How do you grip a helical surface that is greasy in one place and charged right beside it? Here phenylalanines and a leucine lie among arginines, a lysine and a glutamate, so a binder has to cover hydrocarbon while leaving those charges access to water or a partner. Our target is a bacterial protein containing the N-terminal domain of the co-chaperone DjlA, and our binder is a nanobody. All the structures and binding outcomes we will discuss come from computation, and none has been measured.

Here is the target: MTEKSRAKELVGYSFLVVFANDDTIDEKELAMIERLALEDGVVDDKEKEILRRLFDRLDHYTVARKVVEEINSFRKQHDI

And here is the starting nanobody: QVQLVESGGGSVQAGGSLRLSCAASGSISSIEVMGWYRQAPGKQRELVAAIASDGSTKYADFVKGRFTISRDNAKNTVYLQMNSLKPEDTAVYYCKALVLLDDPSGDLADYWGQGTQVTVSS

Predicted complex (target, then binder):
């Protein structure tokens, strides 16, 4: 069924990535998270809450600087 | 506080099967991911399989269809069915859970079990 909510799909992918990678993500994984969050061009309030929890968990020492900068830009752009 | 208890490990001959279980208990709002890691002597701990609350799964490449992860949400329990076991699967298997804590902070926390030994002899 394609009626699984966009927020639920975002949660599944994002948390599996963070779980598997010990609280780090790479550029490709971030791009997929961004794609899932922006499926219809906007990040809704439910998705913002999910992304805040995920991004707050990431350890800046283990995430590449380039990826941290993109996360920060994405958060600012979408009020996350 | 959350506690993870593994069971089902043991010794088996190559080609055999084992089923691991991990039950979570404590102050849990939701369990976002449960899964299994393993660590063989002299090696780094590596992901085996994980399952998210929406049923999505991730398997390490070495699994190659031999293991199946599943969860029973009513029991807060994850299972790993391990078939066609090889000597290289010998390791301590650790349960891990990513838990949304039942408090106003909404913090995500990870918890580890104590590990269960799996030994596969040729």
């Amino acid at each position: 069924m394609t009626e699984k909510s966009r927020a639920k799909e975002l949660v599944g992918y994002s948390f599996l990535v963070v779980f598997a990678n010990d609280d780090t993500i790479d550029e490709k994984e971030l791009a997929m998270i961004e794609r899932l969050a922006l499926e219809d061009g906007v990040v809704d309030d439910k998705e913002k809450e999910i992304l805040r929890r995920l991004f707050d968990r990431l350890d800046h020492y283990t995430v590449a600087r380039k990826v941290v900068e993109e996360i920060n830009s994405f958060r600012k752009q979408h009020d996350i | 506080q959350v506690q993870l208890v593994e069971s089902g490990g043991g010794s088996v001959q190559a080609g055999g099967s084992l089923r691991l279980s991990c039950a979570a208990s404590g102050s849990i709002s939701s369990i976002e991911v449960m899964g299994w890691y393993r660590q063989a002597p002299g090696k780094q701990r590596e992901l085996v399989a994980a399952i998210a609350s929406d049923g999505s799964t991730k398997y390490a490449d070495f699994v190659k269809g031999r293991f199946t992860i599943s969860r029973d949400n009513a029991k807060n329990t994850v299972y790993l069915q391990m078939n066609s076991l090889k000597p290289e699967d010998t390791a301590v298997y650790y349960c891990k859970a990513l838990v949304l804590l039942d408090d106003p902070s909404g913090d995500l926390a990870d918890y580890w079990g104590q590990g269960t030994q799996v030994t596969v002899s040729s």

We number each chain sequentially, without an antibody numbering scheme. At the outset, the nanobody's three binding loops, CDR1 to CDR3, and part of its framework gather around the target's F15, L16 and F19, with CDR3 also reaching the target's R53 and R57. Each step mutates the best design so far and is compared with it.

## Step 1: V33A

We begin in CDR1, where V33 rests against the target's F15, L16 and F19. With V33A, predicted binding is unchanged. Alanine keeps only the contact with F19, which suggests that valine's extra reach contributes little. We keep the starting design.

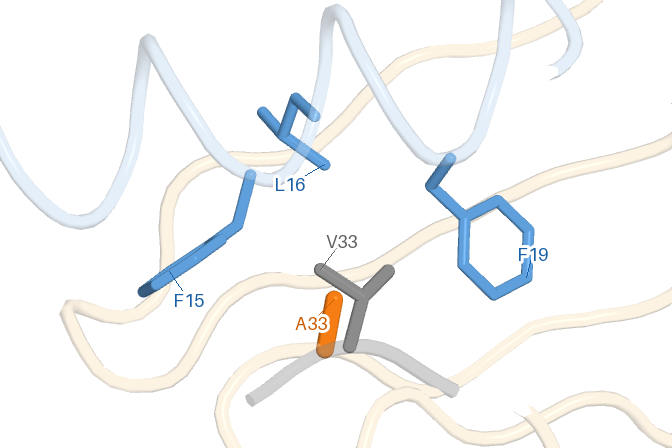
V33A beside the target's F15, L16 and F19, with the old side chain gray, the new one orange and target residues blue. Here and below, any dashes link polar atoms that lie close in one sampled model; the text follows the consensus of the predictions, so the two can differ.

## Step 2: E32Y

Next door, E32 lays its acidic side chain against the target's F15. E32Y brings a large predicted gain. The tyrosine packs against the target's V11, F15 and R53, and hydrogen bonds to that arginine. Its ring probably suits the hydrophobic surface, while its hydroxyl can serve the polar edge. Two hydrogen bonds disappear, from the binder's K96 to the target's F19 backbone and from the binder's L108 backbone to the target's R57. Even so, this becomes the best design so far.

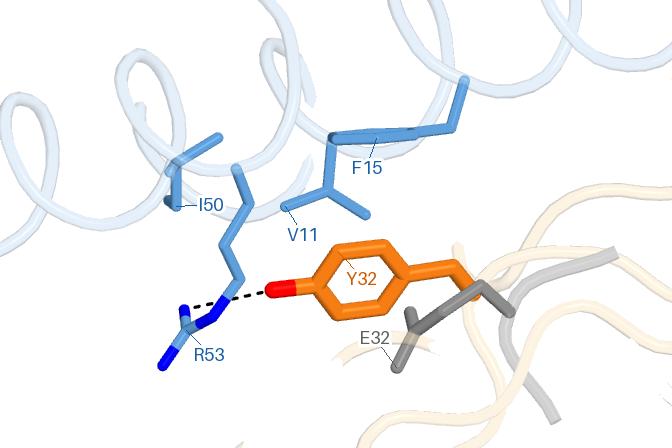
E32Y with the target's V11, F15, I50 and R53.

## Step 3: T57I+G106V

The binder's T57, in CDR2, grazes the target's L16, and G106, in CDR3, grazes the target's R53. Together, the mutations are predicted to be harmless. Isoleucine still only brushes L16, and valine finds no lasting contact. The binder's D107 now packs against the target's R53 and forms a salt bridge with it, but without a net benefit, so neither mutation is kept.

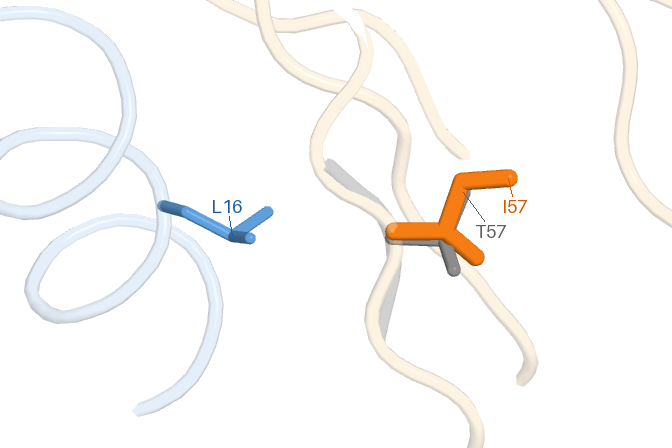
T57I near the target's L16.

## Step 4: T57I

Now T57I comes alone, again replacing the threonine that skims the target's L16. The design scores level with the best design so far. Isoleucine gets no better hold on L16, and a more hydrophobic side chain presumably offers little when it cannot be buried. Threonine stays.

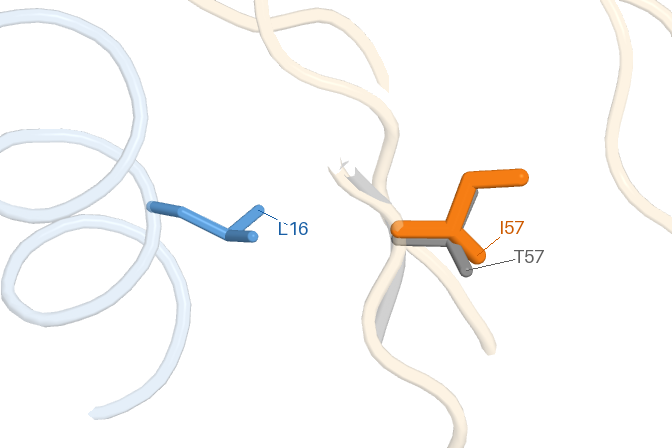
T57I, made alone, with the target's L16.

## Step 5: S105R+G106V

In CDR3, S105 has no stable contact with the target, and G106 just brushes the target's R53. The modelled interaction gets neither stronger nor weaker. Neither new side chain settles on the target, and the framework's L47 loses contact with the target's F19. This stretch of loop seems too peripheral for its side chains to matter much, and we leave the pair behind.

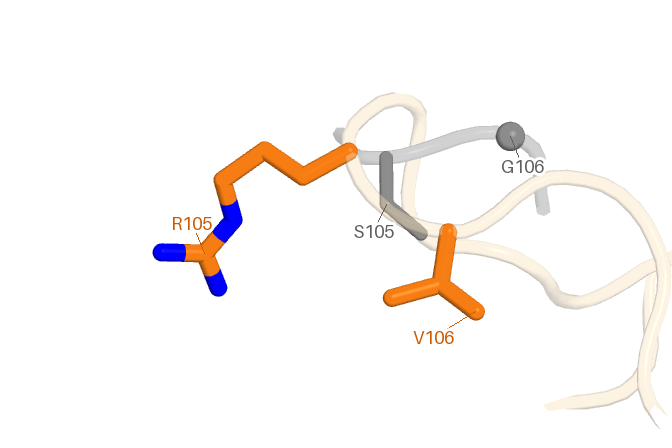
S105R+G106V, with the old binder laid onto the new pose and no target residue near enough to draw.

## Step 6: V33I+S53L

V33 sits on the target's F15, L16 and F19, while the binder's S53, in CDR2, lightly touches the target's K8 and V11. This pair reduces predicted binding and is dropped. Isoleucine keeps valine's partners, leucine packs on K8, and the binder's D54 reaches the target's E9, although the binder's L47 leaves F19. Added bulk or the meeting of two acids might be responsible, but we cannot single out either mutation.

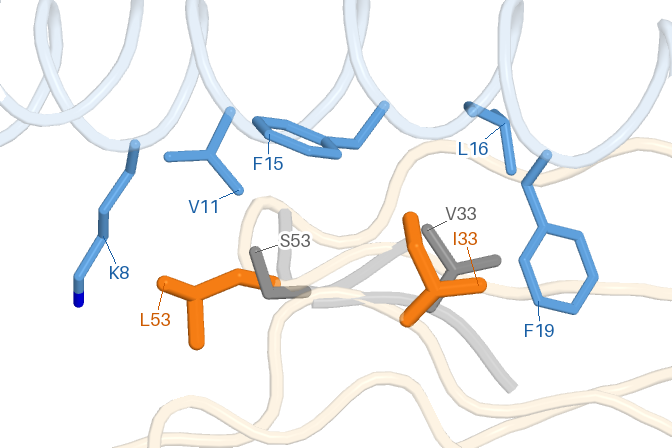
V33I+S53L among the target's K8, V11, F15, L16 and F19.

## Step 7: A52D

A52, in CDR2, lies against the target's G12 and L16. A52D is predicted to be harmful. Aspartate retains G12 but loses L16, and packing also lapses between the binder's Y32 and the target's R53, and between the binder's L47 and the target's F19. Glycine lets a partner come very close to a helix, so a larger, charged group probably fits badly here. Alanine stays.

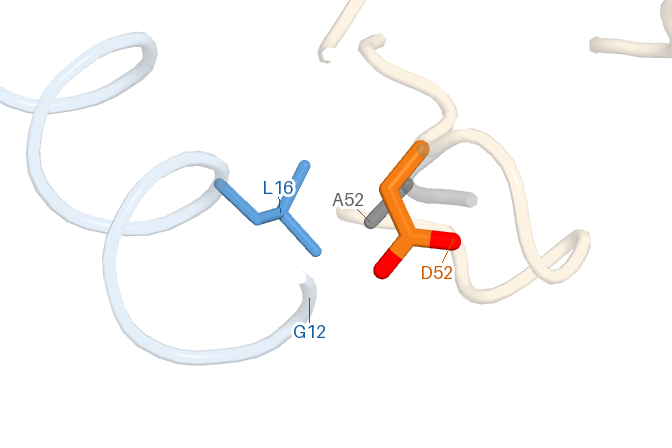
A52D facing the target's G12 and L16.

## Step 8: L108F

L108, in CDR3, packs against the target's F15. Swapping it for phenylalanine gives a large predicted loss. No reliable binding pose emerges, so we have no new contacts to read. Pairing two aromatic rings can sound attractive, but the space beside F15 may fit leucine and exclude a broad, rigid ring. We keep leucine.

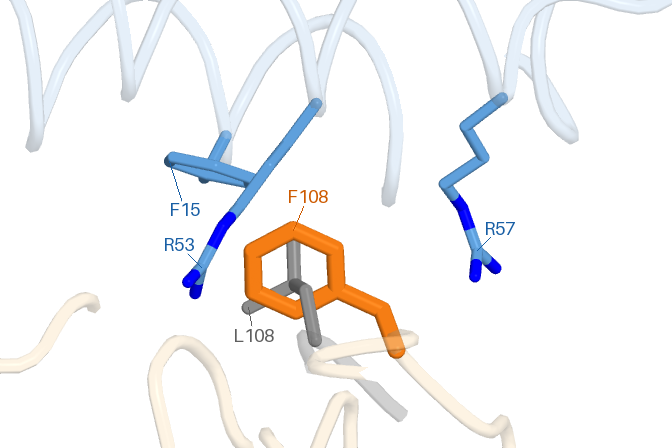
L108F with the target's F15, R53 and R57.

## Step 9: K96F+D110E

Both positions are in CDR3. K96 packs on the target's F19, near the like charge of the target's R57, while D110 forms a salt bridge with that arginine and lies near the target's acidic D23. The double mutant scores far below the best design so far and is discarded. Its position on the target is uncertain. A bulky ring might crowd F19, or a longer acid might misplace the salt bridge, and this step cannot separate the two.

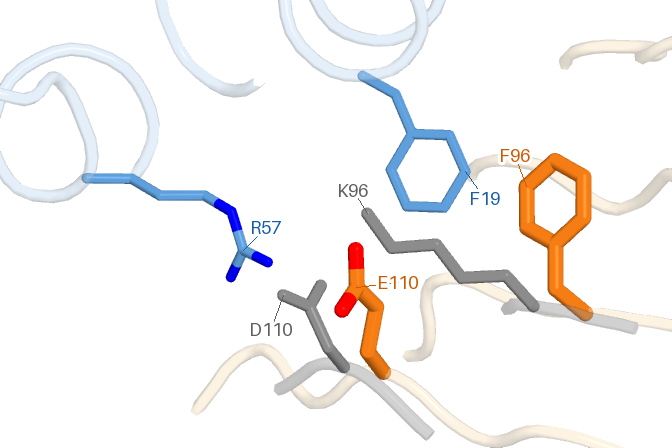
K96F+D110E with the target's F19 and R57.

## Step 10: V33P

We return to V33, the CDR1 residue touching the target's F15, L16 and F19. With proline there, the modelled interaction gets much weaker, and no convincing pose remains. Since alanine is tolerated, lost side-chain contact is an unlikely explanation. Proline restricts the backbone and lacks an amide hydrogen, so it may distort the loop that presents Y32. Valine stays.

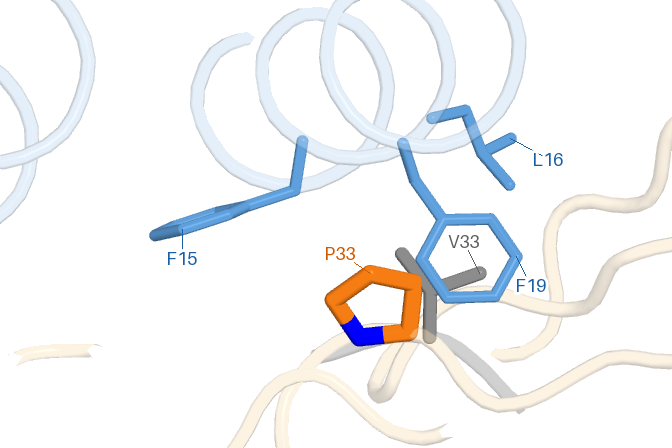
V33P beside the target's F15, L16 and F19.

## Step 11: Y32H

The binder's Y32 covers the target's V11, F15 and R53, with a hydrogen bond to the arginine. Predicted binding is sharply reduced by Y32H, and the complex cannot be placed with confidence. Histidine is aromatic too, but shorter and more polar, so it may offer neither a good hydrophobic surface for F15 nor the reach for that bond. We keep tyrosine.

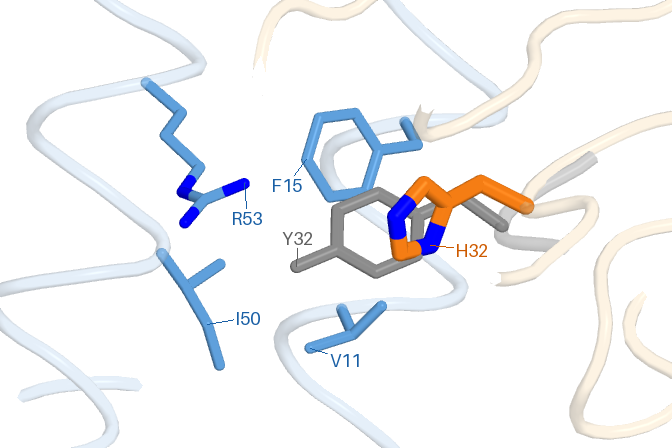
Y32H with the target's V11, F15, I50 and R53.

## Step 12: A52L

Back in CDR2, A52L enlarges the side chain that meets the target's G12 and L16. The result is a large predicted loss, with no dependable pose. Leucine is uncharged and should suit L16 chemically, which points to size as the likely difficulty. We do not carry it forward.

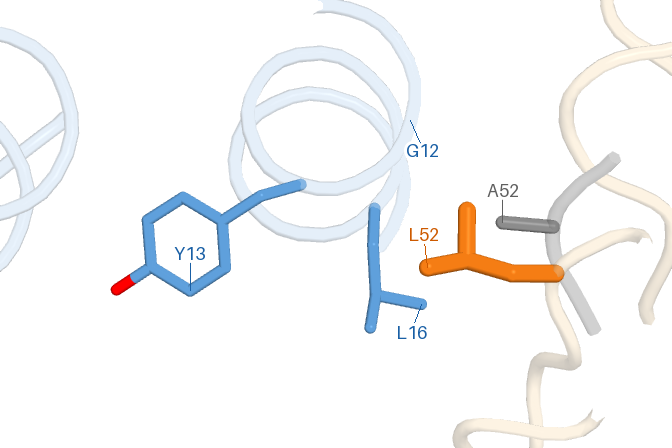
A52L near the target's G12, Y13 and L16.

## Step 13: L100F

L100, in CDR3, leans on the target's R53. L100F scores below the best design so far, so leucine stays. Phenylalanine still packs on the same arginine, and the contacts do not explain the drop. Aromatic rings can interact well with arginine, but proximity alone does not promise a benefit.

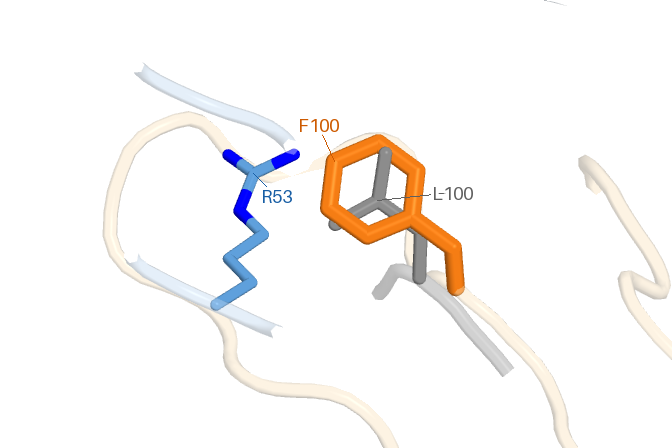
L100F next to the target's R53.

## Step 14: A52F

This time phenylalanine replaces A52, the methyl group against the target's G12 and L16. The mutation is predicted to be very harmful and is set aside. There is no trustworthy pose to inspect, but a ring wedged against the helix could hold the surrounding surfaces apart.

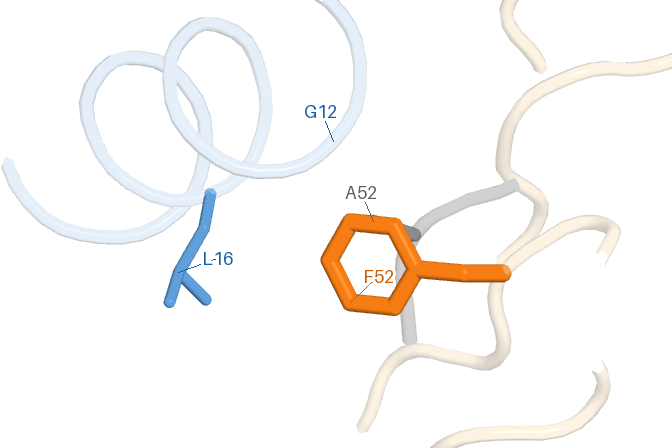
A52F with the target's G12 and L16.

## Step 15: Y32L+S53Y

The binder's Y32 packs on the target's V11, F15 and R53 and hydrogen bonds to the last of these, while the binder's S53 skims the target's K8 and V11. Predicted binding falls steeply when both change, and no clear pose is found. Leucine cannot make tyrosine's hydrogen bond, and the new ring in CDR2 may crowd the helix. Either could contribute, and we keep neither.

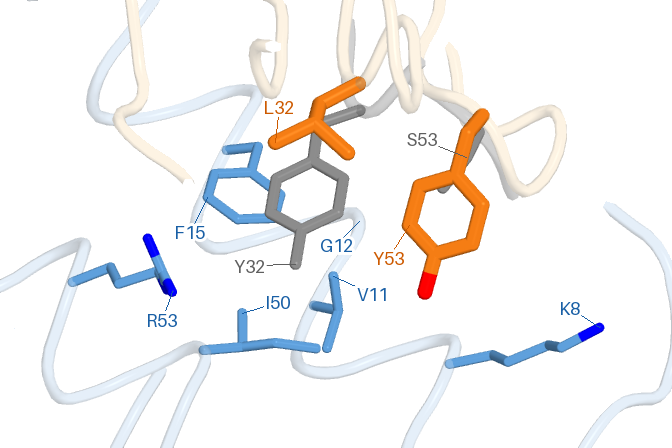
Y32L+S53Y among the target's K8, V11, G12, F15, I50 and R53.

## Step 16: Y32L+S56R

Again we replace Y32, with its hold on the target's V11, F15 and R53, now alongside S56, a CDR2 residue that grazes the target's G12 and L16. Predicted binding is essentially unchanged, so the best design so far stands.

Leucine touches only F15, while arginine packs along the target's Y13 and L16. In the binder, L98 gains the target's F19, L47 loses it, and L100 leaves the target's R53. The arginine may be compensating for the missing tyrosine. Y32L can evidently be tolerated, which casts suspicion on S53Y in the previous step.

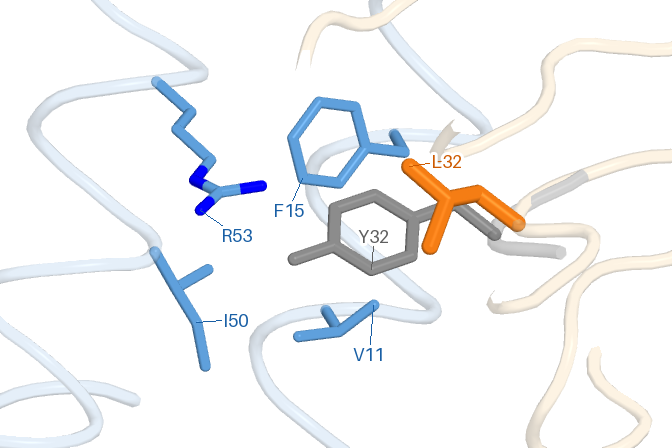
Y32L with the target's V11, F15, I50 and R53.

## Step 17: A52V

A52V adds just two methyl groups to the binder residue resting on the target's G12 and L16. The modelled interaction gets far weaker, leaving no credible pose. Valine branches right beside the backbone, where there seems to be no spare room. Aspartate, leucine, phenylalanine and valine all score below alanine, which we retain.

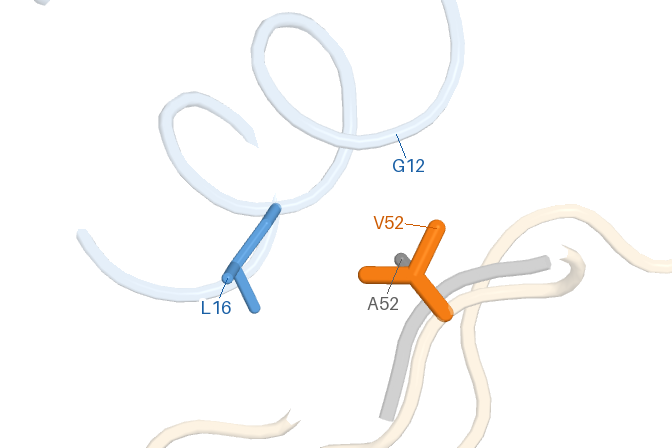
A52V facing the target's G12 and L16.

## Step 18: Y32W+L108Y

The binder's Y32 and L108 both touch the target's F15, and Y32 also engages the target's V11 and R53. Enlarging both produces a large predicted loss, without a well-defined pose, and the pair is dropped. L108F alone is already very harmful in the predictions, so a ring at that position could be explanation enough. We cannot judge tryptophan separately.

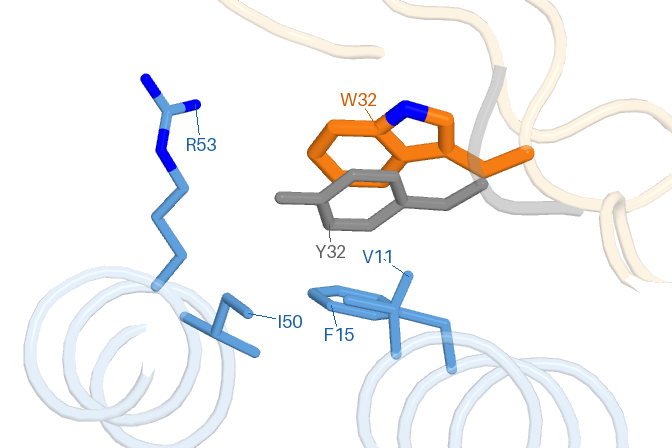
Y32W with the target's V11, F15, I50 and R53.

## Step 19: S56R+G106V

In the binder, S56 lightly touches the target's G12 and L16, and G106 lightly touches the target's R53. Predicted binding is improved, and both mutations are carried forward.

The arginine packs on the target's Y13 and L16 and forms a salt bridge with the target's E9. Valine has no steady partner, but its neighbor D107 packs and forms a salt bridge with the target's R53. The binder's D110 is no longer near the target's like-charged D23, while the binder's L47 and A52 lose the target's F19 and L16, respectively.

Arginine plausibly helps by laying its hydrocarbon stem on the helix and pairing its charged tip. G106V and the D107 salt bridge also appear in step 3 without a gain, which supports that reading, but S56R is never tested alone.

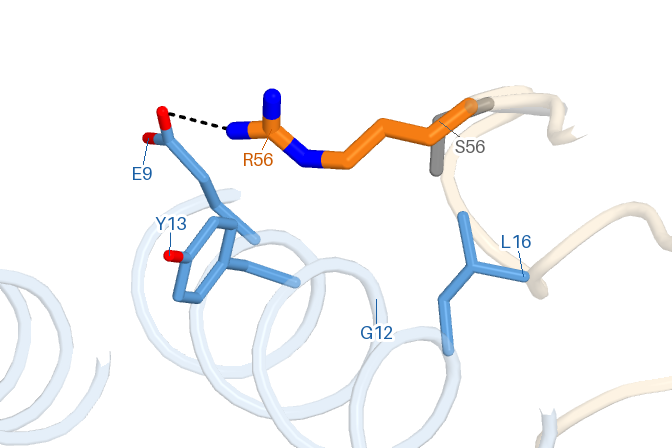
S56R with the target's E9, G12, Y13 and L16.

## What this target wants

The best design overall carries E32Y+S56R+G106V. It scores far above the starting nanobody, although its predicted interface is only moderately confident.

Here is its sequence: QVQLVESGGGSVQAGGSLRLSCAASGSISSIYVMGWYRQAPGKQRELVAAIASDGRTKYADFVKGRFTISRDNAKNTVYLQMNSLKPEDTAVYYCKALVLLDDPSVDLADYWGQGTQVTVSS

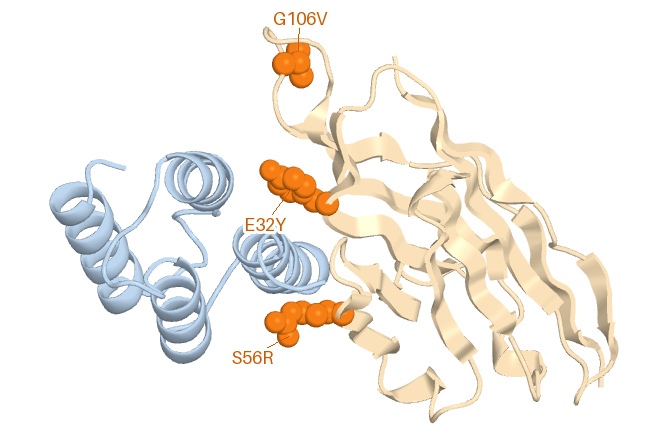
The whole final complex, with the target pale blue, the binder pale orange and side chains that differ from the start as orange spheres.

The predictions favor close hydrophobic coverage of the target's F15, L16 and F19, supplied here by binder residues including V33, Y37, A50, L98 and L108. Y37 also hydrogen bonds to the F19 backbone. The clearest gain comes from tyrosine at binder position 32, which joins packing on the target's F15 to a hydrogen bond with the target's R53.

Around that center, the favored design pairs charges: the binder's R56 with the target's E9, D107 with the target's R53, and D110 with the target's R57. None of these salt bridges is tested in isolation.

Elsewhere in the binder, the predictions favor alanine at 52, opposite the target's G12, valine or alanine at 33, and leucine over phenylalanine at 100 and 108. They argue against anything larger at 52, proline at 33 and histidine at 32, and they show little reward for changing side chains that remain out of reach of the target.